Supplementary note: sequence edits in a minibinder against Burkholderia D-fructose-6-phosphate amidotransferase

Target, D-fructose-6-phosphate amidotransferase from Burkholderia (possibly one domain of it): MTAYIVFDIDVHDARGYEEYREIGAPTVAEFGGRFLVRGGEAATLEGAWSPRRVVVLEFDSIERAQAWYESDGYRRAREIRERTARTIGIIVQGAAPATTVGERG
Starting binder, an 82-residue minibinder: SERLRELAEEALRRIIREVGGENEKEVRDFVEFALEVHEREPDEDNKQDVLAYARELEEEGVKDSDKVLELVLEFLRELKRQ

Predicted complex (target, then binder):
Amino acid sequence: MTAYIVFDIDVHDARGYEEYREIGAPTVAEFGGRFLVRGGEAATLEGAWSPRRVVVLEFDSIERAQAWYESDGYRRAREIRERTARTIGIIVQGAAPATTVGERG
Amino acid sequence: SERLRELAEEALRRIIREVGGENEKEVRDFVEFALEVHEREPDEDNKQDVLAYARELEEEGVKDSDKVLELVLEFLRELKRQ
């Protein structure tokens, strides 16, 4: 069942972070993932959260998302991200897809 | 591309006209950064990358960094129209 990784990335070294994007972005597709949100504009609806760069990734499963995150290829990129930004992130289980019989979503 | 680099030079001259030449190197580096992120991902919105760069310039005390940011965002929009 699909899973998502959500990052909120507060970049403090813009040029260094671009190196992370160059190295890290291709590794997502290698694990069958795709970007659903890639730094798009965000607006706070409520709460004290002030998002910076929001990234949402989709994977076929939590296991695939975890495998990507821990892969050698992404690990090298992650080291750059950690030097150039402060990140909070989660992996979250997607909802079951709707059936041909109605369902509450 | 040669066309996009011409737009970058034009943007730099426009910005320097607006804010003066005191920080010309920093402004040039910012314009080049915006061009580089555009060329890497031309179909995406690269605004957050540009905003992060601008915060660095503000922290360094670059004069009129808010106006420079505004004009670099305009340049980024012009790039996307190409």

The binder sits on a strongly charged patch of the target. Helix residues A14, R15, Y17, E18, E19, R21 and E22 form one side of it, strand residues D10, V11, R38 and R53 another, and loop residues H12, D13, G39, G40, E41 and R52 fill the gaps. Acidic and basic side chains alternate closely here, so a charge on the binder can meet a partner and a repelling neighbor at once.

The starting binder meets this patch with helix 2, helix 3 and the loop between them. On helix 2, the backbone of binder D29 hydrogen-bonds to target R15, F33 packs against A14, R15 and E18, V37 packs on E18, and E36 and R40 form salt bridges with R15 and E18. In the loop, binder E41 pairs with target R38. On helix 3, K47 pairs with target E41, D49 pairs with R21 and R53 but lies near the like-charged E18, A52 packs on V11, Y53 packs on A14, R55 lies against R52 despite the like charge, and the side chain of E56 hydrogen-bonds to the backbone of A14 while sitting close to D13.

The structures and the binding outcomes below are all computed, none measured, so every effect on binding is a model's prediction. Each mutant is compared with the current lead, which at first is the starting binder.

The first mutant carries F33Y, K47V and E56D. Its predicted affinity for the target is far lower than that of the current lead, which stays in place. The model gives no trustworthy placement for the new side chains, so their contacts cannot be read. In the lead, F33 packs on the target helix, K47 pairs with target E41, and E56 reaches the backbone of A14. One plausible factor is K47V, since valine has no charge to offer E41, but the three edits are not separated.

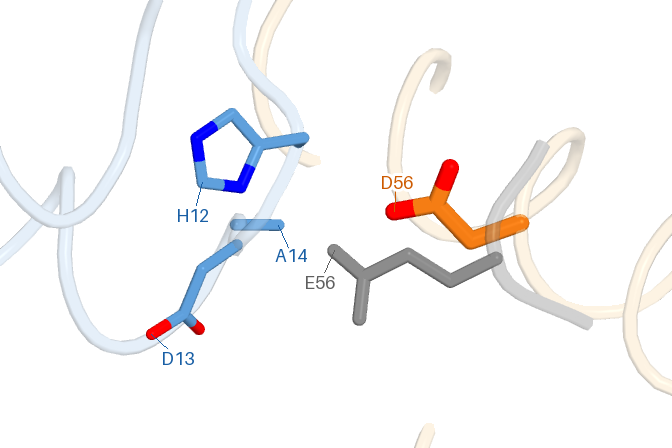
Close-up of E56D, laid onto the earlier design's pose, with the old side chain gray, the new one orange and target residues H12, D13 and A14 blue. The close-ups each come from a single predicted structure, whose polar contacts are dashed; the text follows the consensus of the predictions, so the two can differ.

The next mutant combines E44Q in the loop with A52R on helix 3. Its predicted grip on the target is much looser than before, and the current lead is kept. In the lead, E44 makes only a marginal contact with R38, while A52 packs on V11. The mutant's interface is not modelled with confidence. A likely problem is size and charge at position 52, where a long, positive arginine replaces a small side chain that lies against a nonpolar valine.

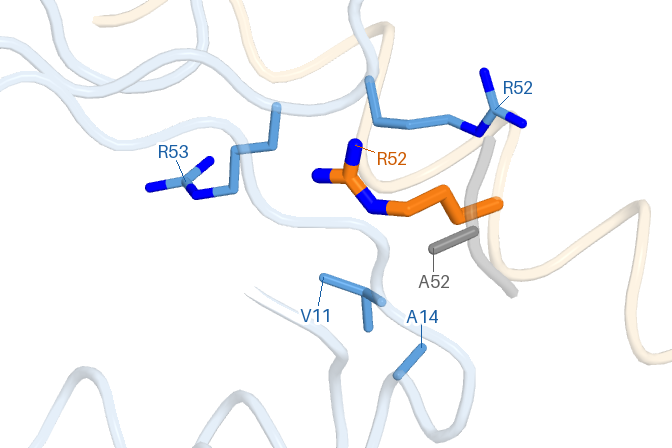
Close-up of A52R, with target residues V11, A14, R52 and R53.

Two neighboring loop edits, E41F and D43K, come next. Incorporating them is predicted to boost affinity by a large margin, and this mutant becomes the current lead. Binder E41 had paired with R38; F41 instead packs on R21 and E22. K43, like D43 before it, has no steady target contact. Around them, E44 now forms the salt bridge with R38, N46 hydrogen-bonds to R21, and R40 exchanges E18 for E19. The gain may come from the aromatic side chain adding packing while E44 keeps R38 paired, though the share owed to D43K is unknown.

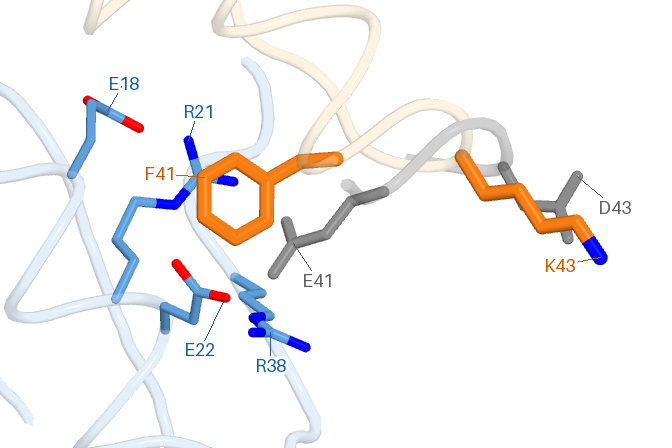
Close-up of E41F and D43K, with target residues E18, R21, E22 and R38.

The mutant built on that lead carries E44D, D45N and D49V, and it is these edits whose consequences are reported here: predicted binding improves, and the mutant becomes the current lead. D44 keeps the salt bridges to R21 and R38 and adds R53. N45, where D45 had only marginal contacts, packs on G39 and G40, and its backbone hydrogen-bonds to R38 and R53. V49 gives up the salt bridges of D49 with R21 and R53 but also its closeness to E18, and packs on Y17. Relief from that like-charge contact may help, but the edits arrive together and none can be credited alone.

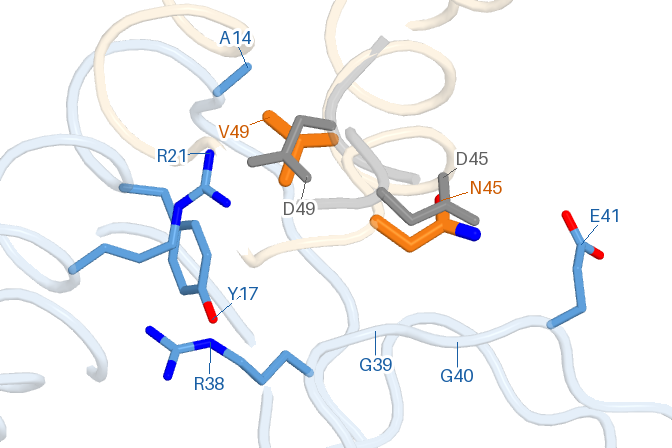
Close-up of D49V and D45N, with target residues A14, Y17, R21, R38, G39, G40 and E41.

F33D and E56Y, on helices 2 and 3, are worth a look together, because the pair is predicted to impair binding to the target severely. The current lead stands. F33 packs on A14, R15 and E18, and E56 hydrogen-bonds through its side chain to the backbone of A14. No reliable pose shows what replaces these contacts. At position 33, the likely cost is the loss of an aromatic surface in favor of a small negative charge near E18.

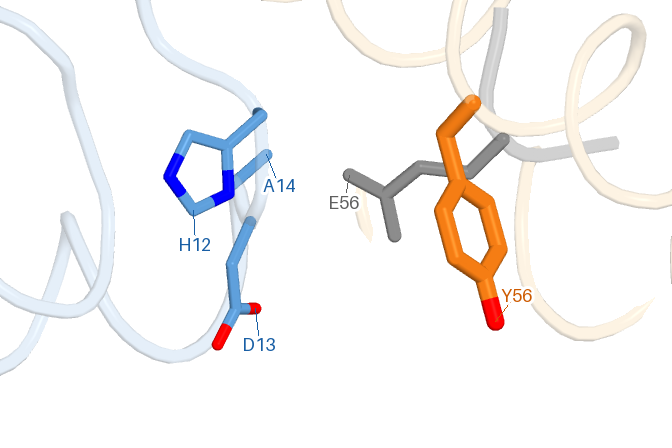
Close-up of E56Y, with target residues H12, D13 and A14.

The mutant with F33Y and K43R comes out about level with the current lead in predicted affinity, so the lead does not change. Y33 keeps the packing on A14, R15 and E18 and adds a hydrogen bond to E18. K43 had packed on R38, and R43 sits near the same residue with its like charge. Both edits conserve the character of the side chain, aromatic in one case and positive in the other, which probably explains why so little changes. A small gain at one position offsetting a small loss at the other cannot be excluded.

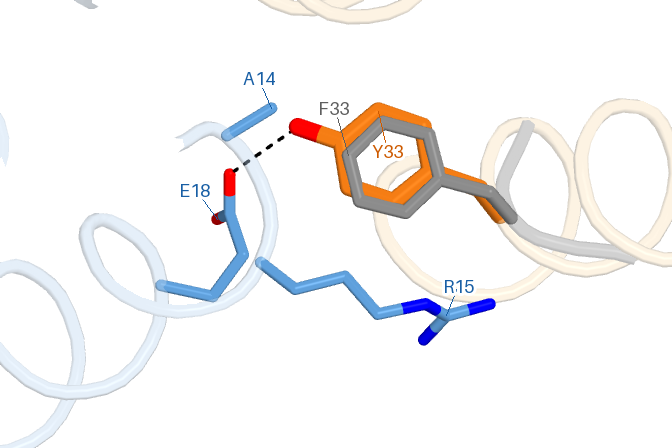
Close-up of F33Y, with target residues A14, R15 and E18.

In the following mutant, D44E lengthens an acidic loop residue and R55W replaces a basic residue on helix 3. Its grip on the target is predicted to be much looser than before, and the current lead remains. D44 holds R21, R38 and R53 in salt bridges. R55 pairs with D10, and its side chain hydrogen-bonds to the backbone of V11. The mutant's own contacts are not modelled reliably. Tryptophan carries no positive charge for D10, which may account for part of the loss; the effect of D44E is not isolated.

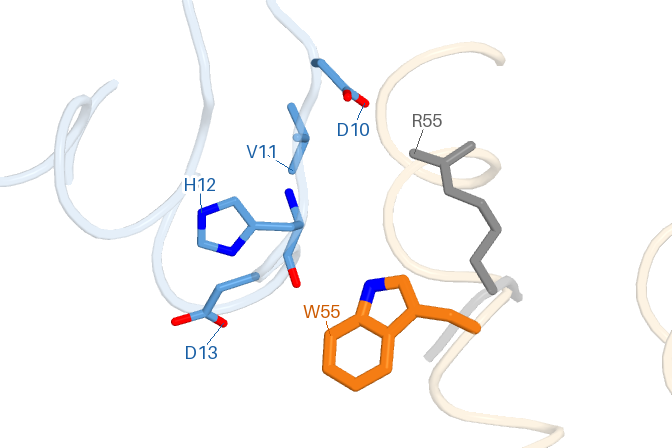
Close-up of R55W, laid onto the earlier design's pose, with target residues D10, V11, H12 and D13.

Incorporating F41D, K43D and Q48M is predicted to reduce affinity sharply, and the current lead is retained. F41 packs on E18 and R21; D41 forms a salt bridge with R38 instead. K43 loses its packing on R38, since D43 finds no steady contact. M48 still packs on R52 and R53 as Q48 does, so the visible changes lie in the loop. The new salt bridge probably does not repay the lost aromatic packing.

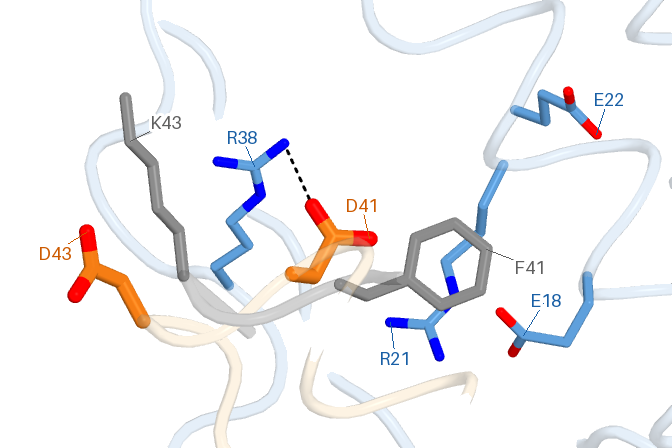
Close-up of F41D and K43D, with target residues E18, R21, E22 and R38.

F33Y, E36F and N45L come together in the next mutant, and the consequence is that predicted binding worsens greatly. The current lead is unchanged. E36 pairs with R15, though it also lies near E18, and N45 packs on G39 and G40 while its backbone bonds to R38 and R53. The model offers no dependable view of the replacements. F33Y was tolerated alongside K43R, so suspicion falls more on the other two edits, perhaps because phenylalanine cannot pair with R15.

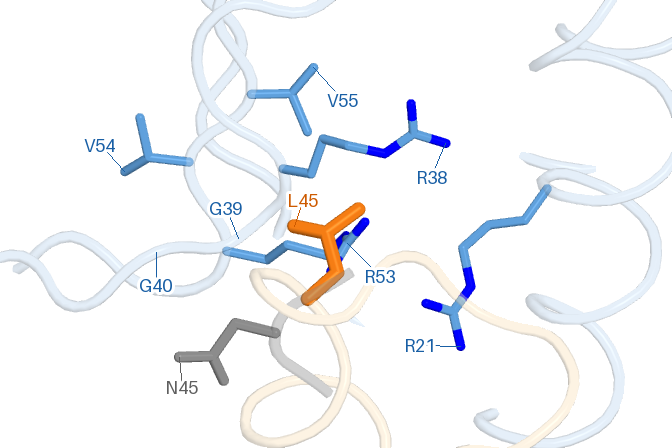
Close-up of N45L, laid onto the earlier design's pose, with target residues R21, R38, G39, G40, R53, V54 and V55.

F41N and A52L are worth a look as a pair, because they are predicted to impair binding to the target by a large margin. The current lead holds its place. F41 packs on E18 and R21, and A52 packs on V11; neither new side chain is placed with confidence. Asparagine is smaller and more polar than phenylalanine, which likely costs packing at position 41. Leucine is nonpolar but bulkier than alanine, and whether it fits against V11 is left open.

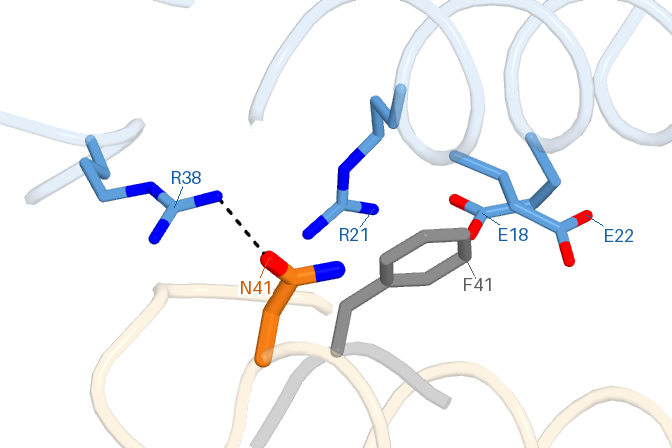
Close-up of F41N, with target residues E18, R21, E22 and R38.

For the mutant with F41E and N45D, predicted affinity is far lower than that of the current lead, which is kept. E41 of the binder packs on R38 and forms a salt bridge with it, but the contacts of F41 with E18 and R21 are gone, as is the packing of K43 on R38. D45 retains the glycine packing and both backbone hydrogen bonds, yet now places a negative charge near target E41. That repulsion, together with the missing aromatic ring, is a reasonable but unproven explanation.

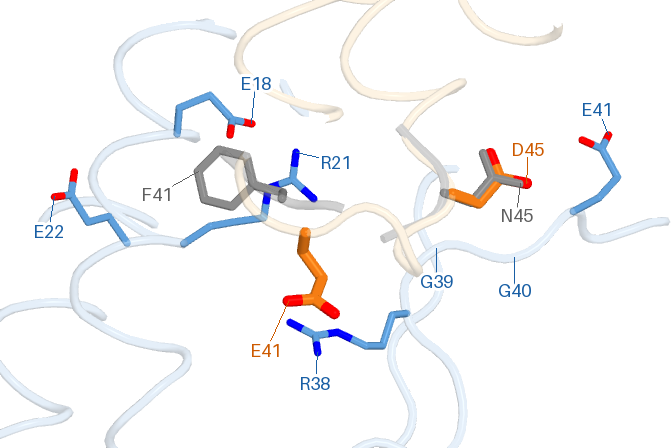
Close-up of N45D and F41E, with target residues E18, R21, E22, R38, G39, G40 and E41.

The mutant carrying F41W, K47Q and R55M has a predicted grip on the target that is looser than before, though the drop is smaller than in most of the losing mutants so far. The current lead stays. W41 packs on R21, E22 and A25 and hydrogen-bonds to E18, so position 41 remains well occupied. Q47, however, has only a marginal contact with target E41, M55 has no steady contact at all, and R40 packs on E22 but loses its salt bridge with E18. The missing charge pairs are the likelier cause, although tryptophan's own effect is not isolated.

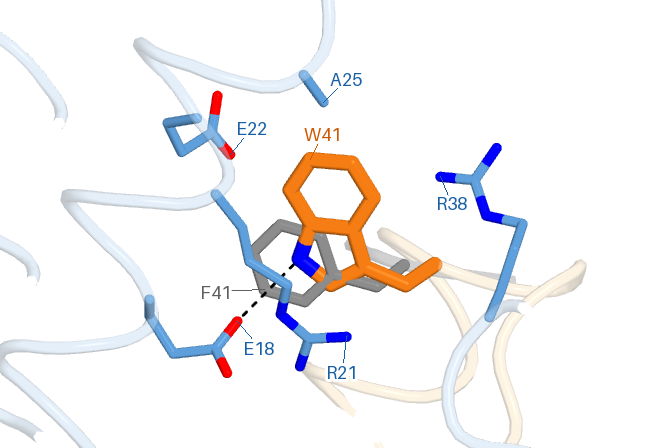
Close-up of F41W, with target residues E18, R21, E22, A25 and R38.

Incorporating F41L, N45E and R55M is predicted to reduce affinity strongly, leaving the current lead as it is. The lead's F41 packs on E18 and R21, N45 lies against G39 and G40, and R55 pairs with D10. How the new residues sit is not modelled reliably. Methionine cannot replace the charge of R55, which may contribute, but the separate effects of leucine at 41 and glutamate at 45 remain unknown.

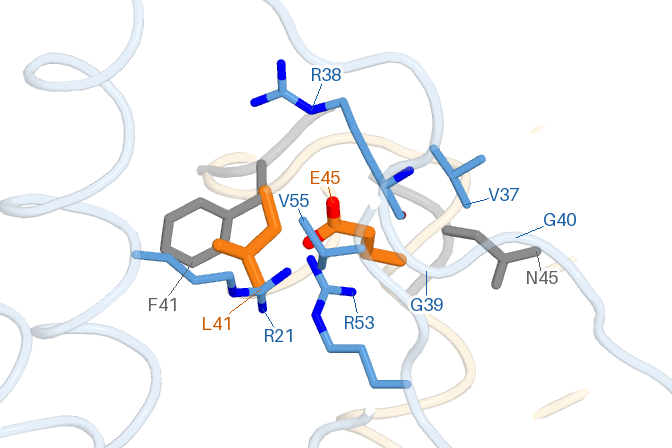
Close-up of N45E and F41L, laid onto the earlier design's pose, with target residues R21, V37, R38, G39, G40, R53 and V55.

F41D and K43D appear again, this time with K47R, and predicted binding worsens by a wide margin. The current lead is not replaced. D41 has only a slight contact with R21, and D43 has no steady one. R47 keeps a positive charge, yet it too only grazes target E41, where K47 forms a salt bridge. The shared loss of aromatic packing at position 41 fits both mutants that carry F41D, though K43D is present in each.

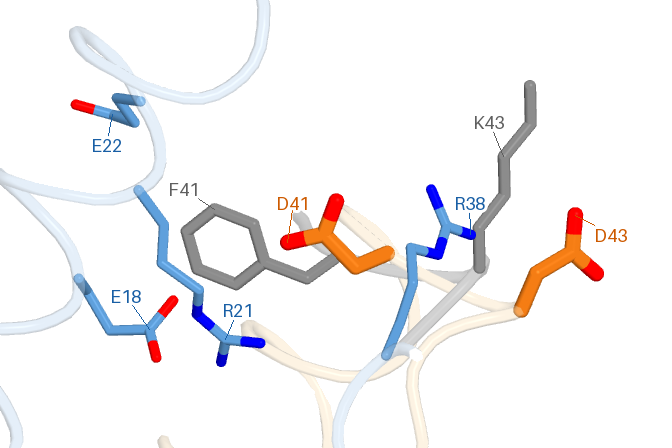
Close-up of F41D and K43D, with target residues E18, R21, E22 and R38.

A mutant with R40P, D44E and K47M is worth a look, because it is predicted to impair binding to the target severely; the current lead remains. R40 pairs with E18 and E22, D44 with R21, R38 and R53, and K47 with target E41. No confident placement exists for the replacements. Proline disfavors helical structure and has no charge, so R40P is a natural suspect on helix 2, but it is not tested apart from the other two.

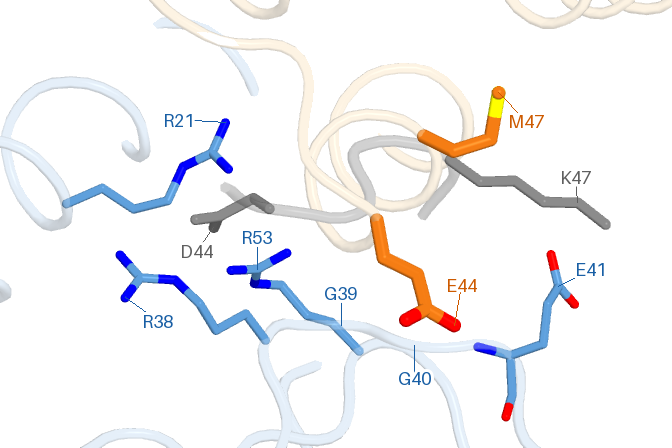
Close-up of D44E and K47M, laid onto the earlier design's pose, with target residues R21, R38, G39, G40, E41 and R53.

The last mutant carries E36D, N45R and E56W. Its predicted affinity is far below that of the current lead, which is kept. E36 pairs with R15, N45 packs on G39 and G40 with its backbone bonded to R38 and R53, and the side chain of E56 bonds to the backbone of A14. The new contacts are not resolved with confidence. A long positive side chain at position 45, close to R38 and R53, may be repelled, while the parts played by E36D and E56W stay unclear.

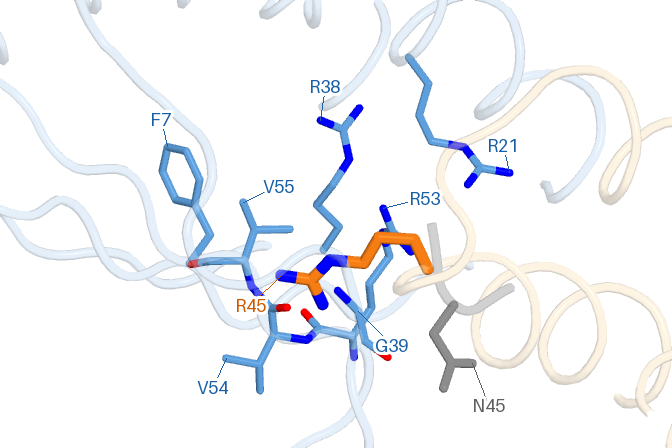
Close-up of N45R, laid onto the earlier design's pose, with target residues F7, R21, R38, G39, R53, V54 and V55.

The overall best design is therefore the mutant with E44D, D45N and D49V added to E41F and D43K, predicted to bind far better than the starting binder: SERLRELAEEALRRIIREVGGENEKEVRDFVEFALEVHERFPKDNNKQVVLAYARELEEEGVKDSDKVLELVLEFLRELKRQ

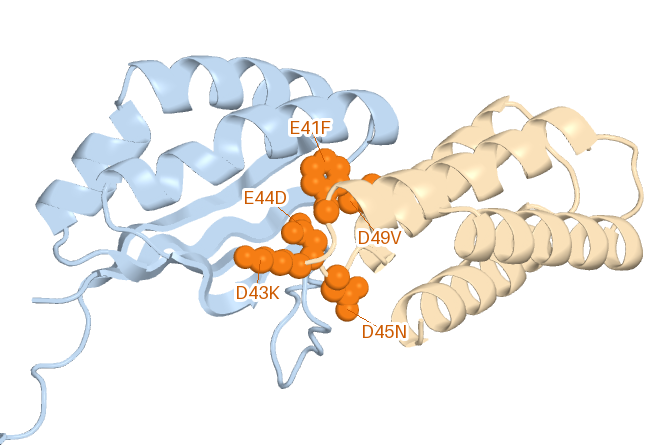
The whole final complex, with the target pale blue, the binder pale orange and the side chains that differ from the start shown as orange spheres.

Taken together, the predictions favor a binder that places an aromatic residue at position 41, against E18 and R21. Acidic, asparagine and leucine replacements there all occur in much weaker mutants; tryptophan occurs in a less severe loss that also removes two charged side chains. Position 33 likewise favors an aromatic side chain against A14, R15 and E18, with tyrosine apparently as acceptable as phenylalanine. Position 43 seems to accept either lysine or arginine, while aspartate there appears only in losing mutants.

Around these contacts, charges need matching partners. The predictions favor acidic residues at 36 for R15 and at 44 for R21, R38 and R53, and basic ones at 40 for E18 and E22, at 47 for target E41 and at 55 for D10. Charge alone may not suffice: K47R, D44E and E36D keep the sign but occur only in losing mutants, always with other edits. Asparagine at 45 suits the turn at G39 and G40, and leucine, aspartate, glutamate and arginine there all accompany large losses. Position 49 looks better with valine near Y17 than with an acid near E18, position 52 seems to want a small side chain beside V11, and glutamate at 56 is best left alone. The main things to avoid are unpaired or repelling charges, the loss of aromatic packing at 33 and 41, and bulk at 52. Because nearly every edit was modelled in company, the advice on any single position remains provisional.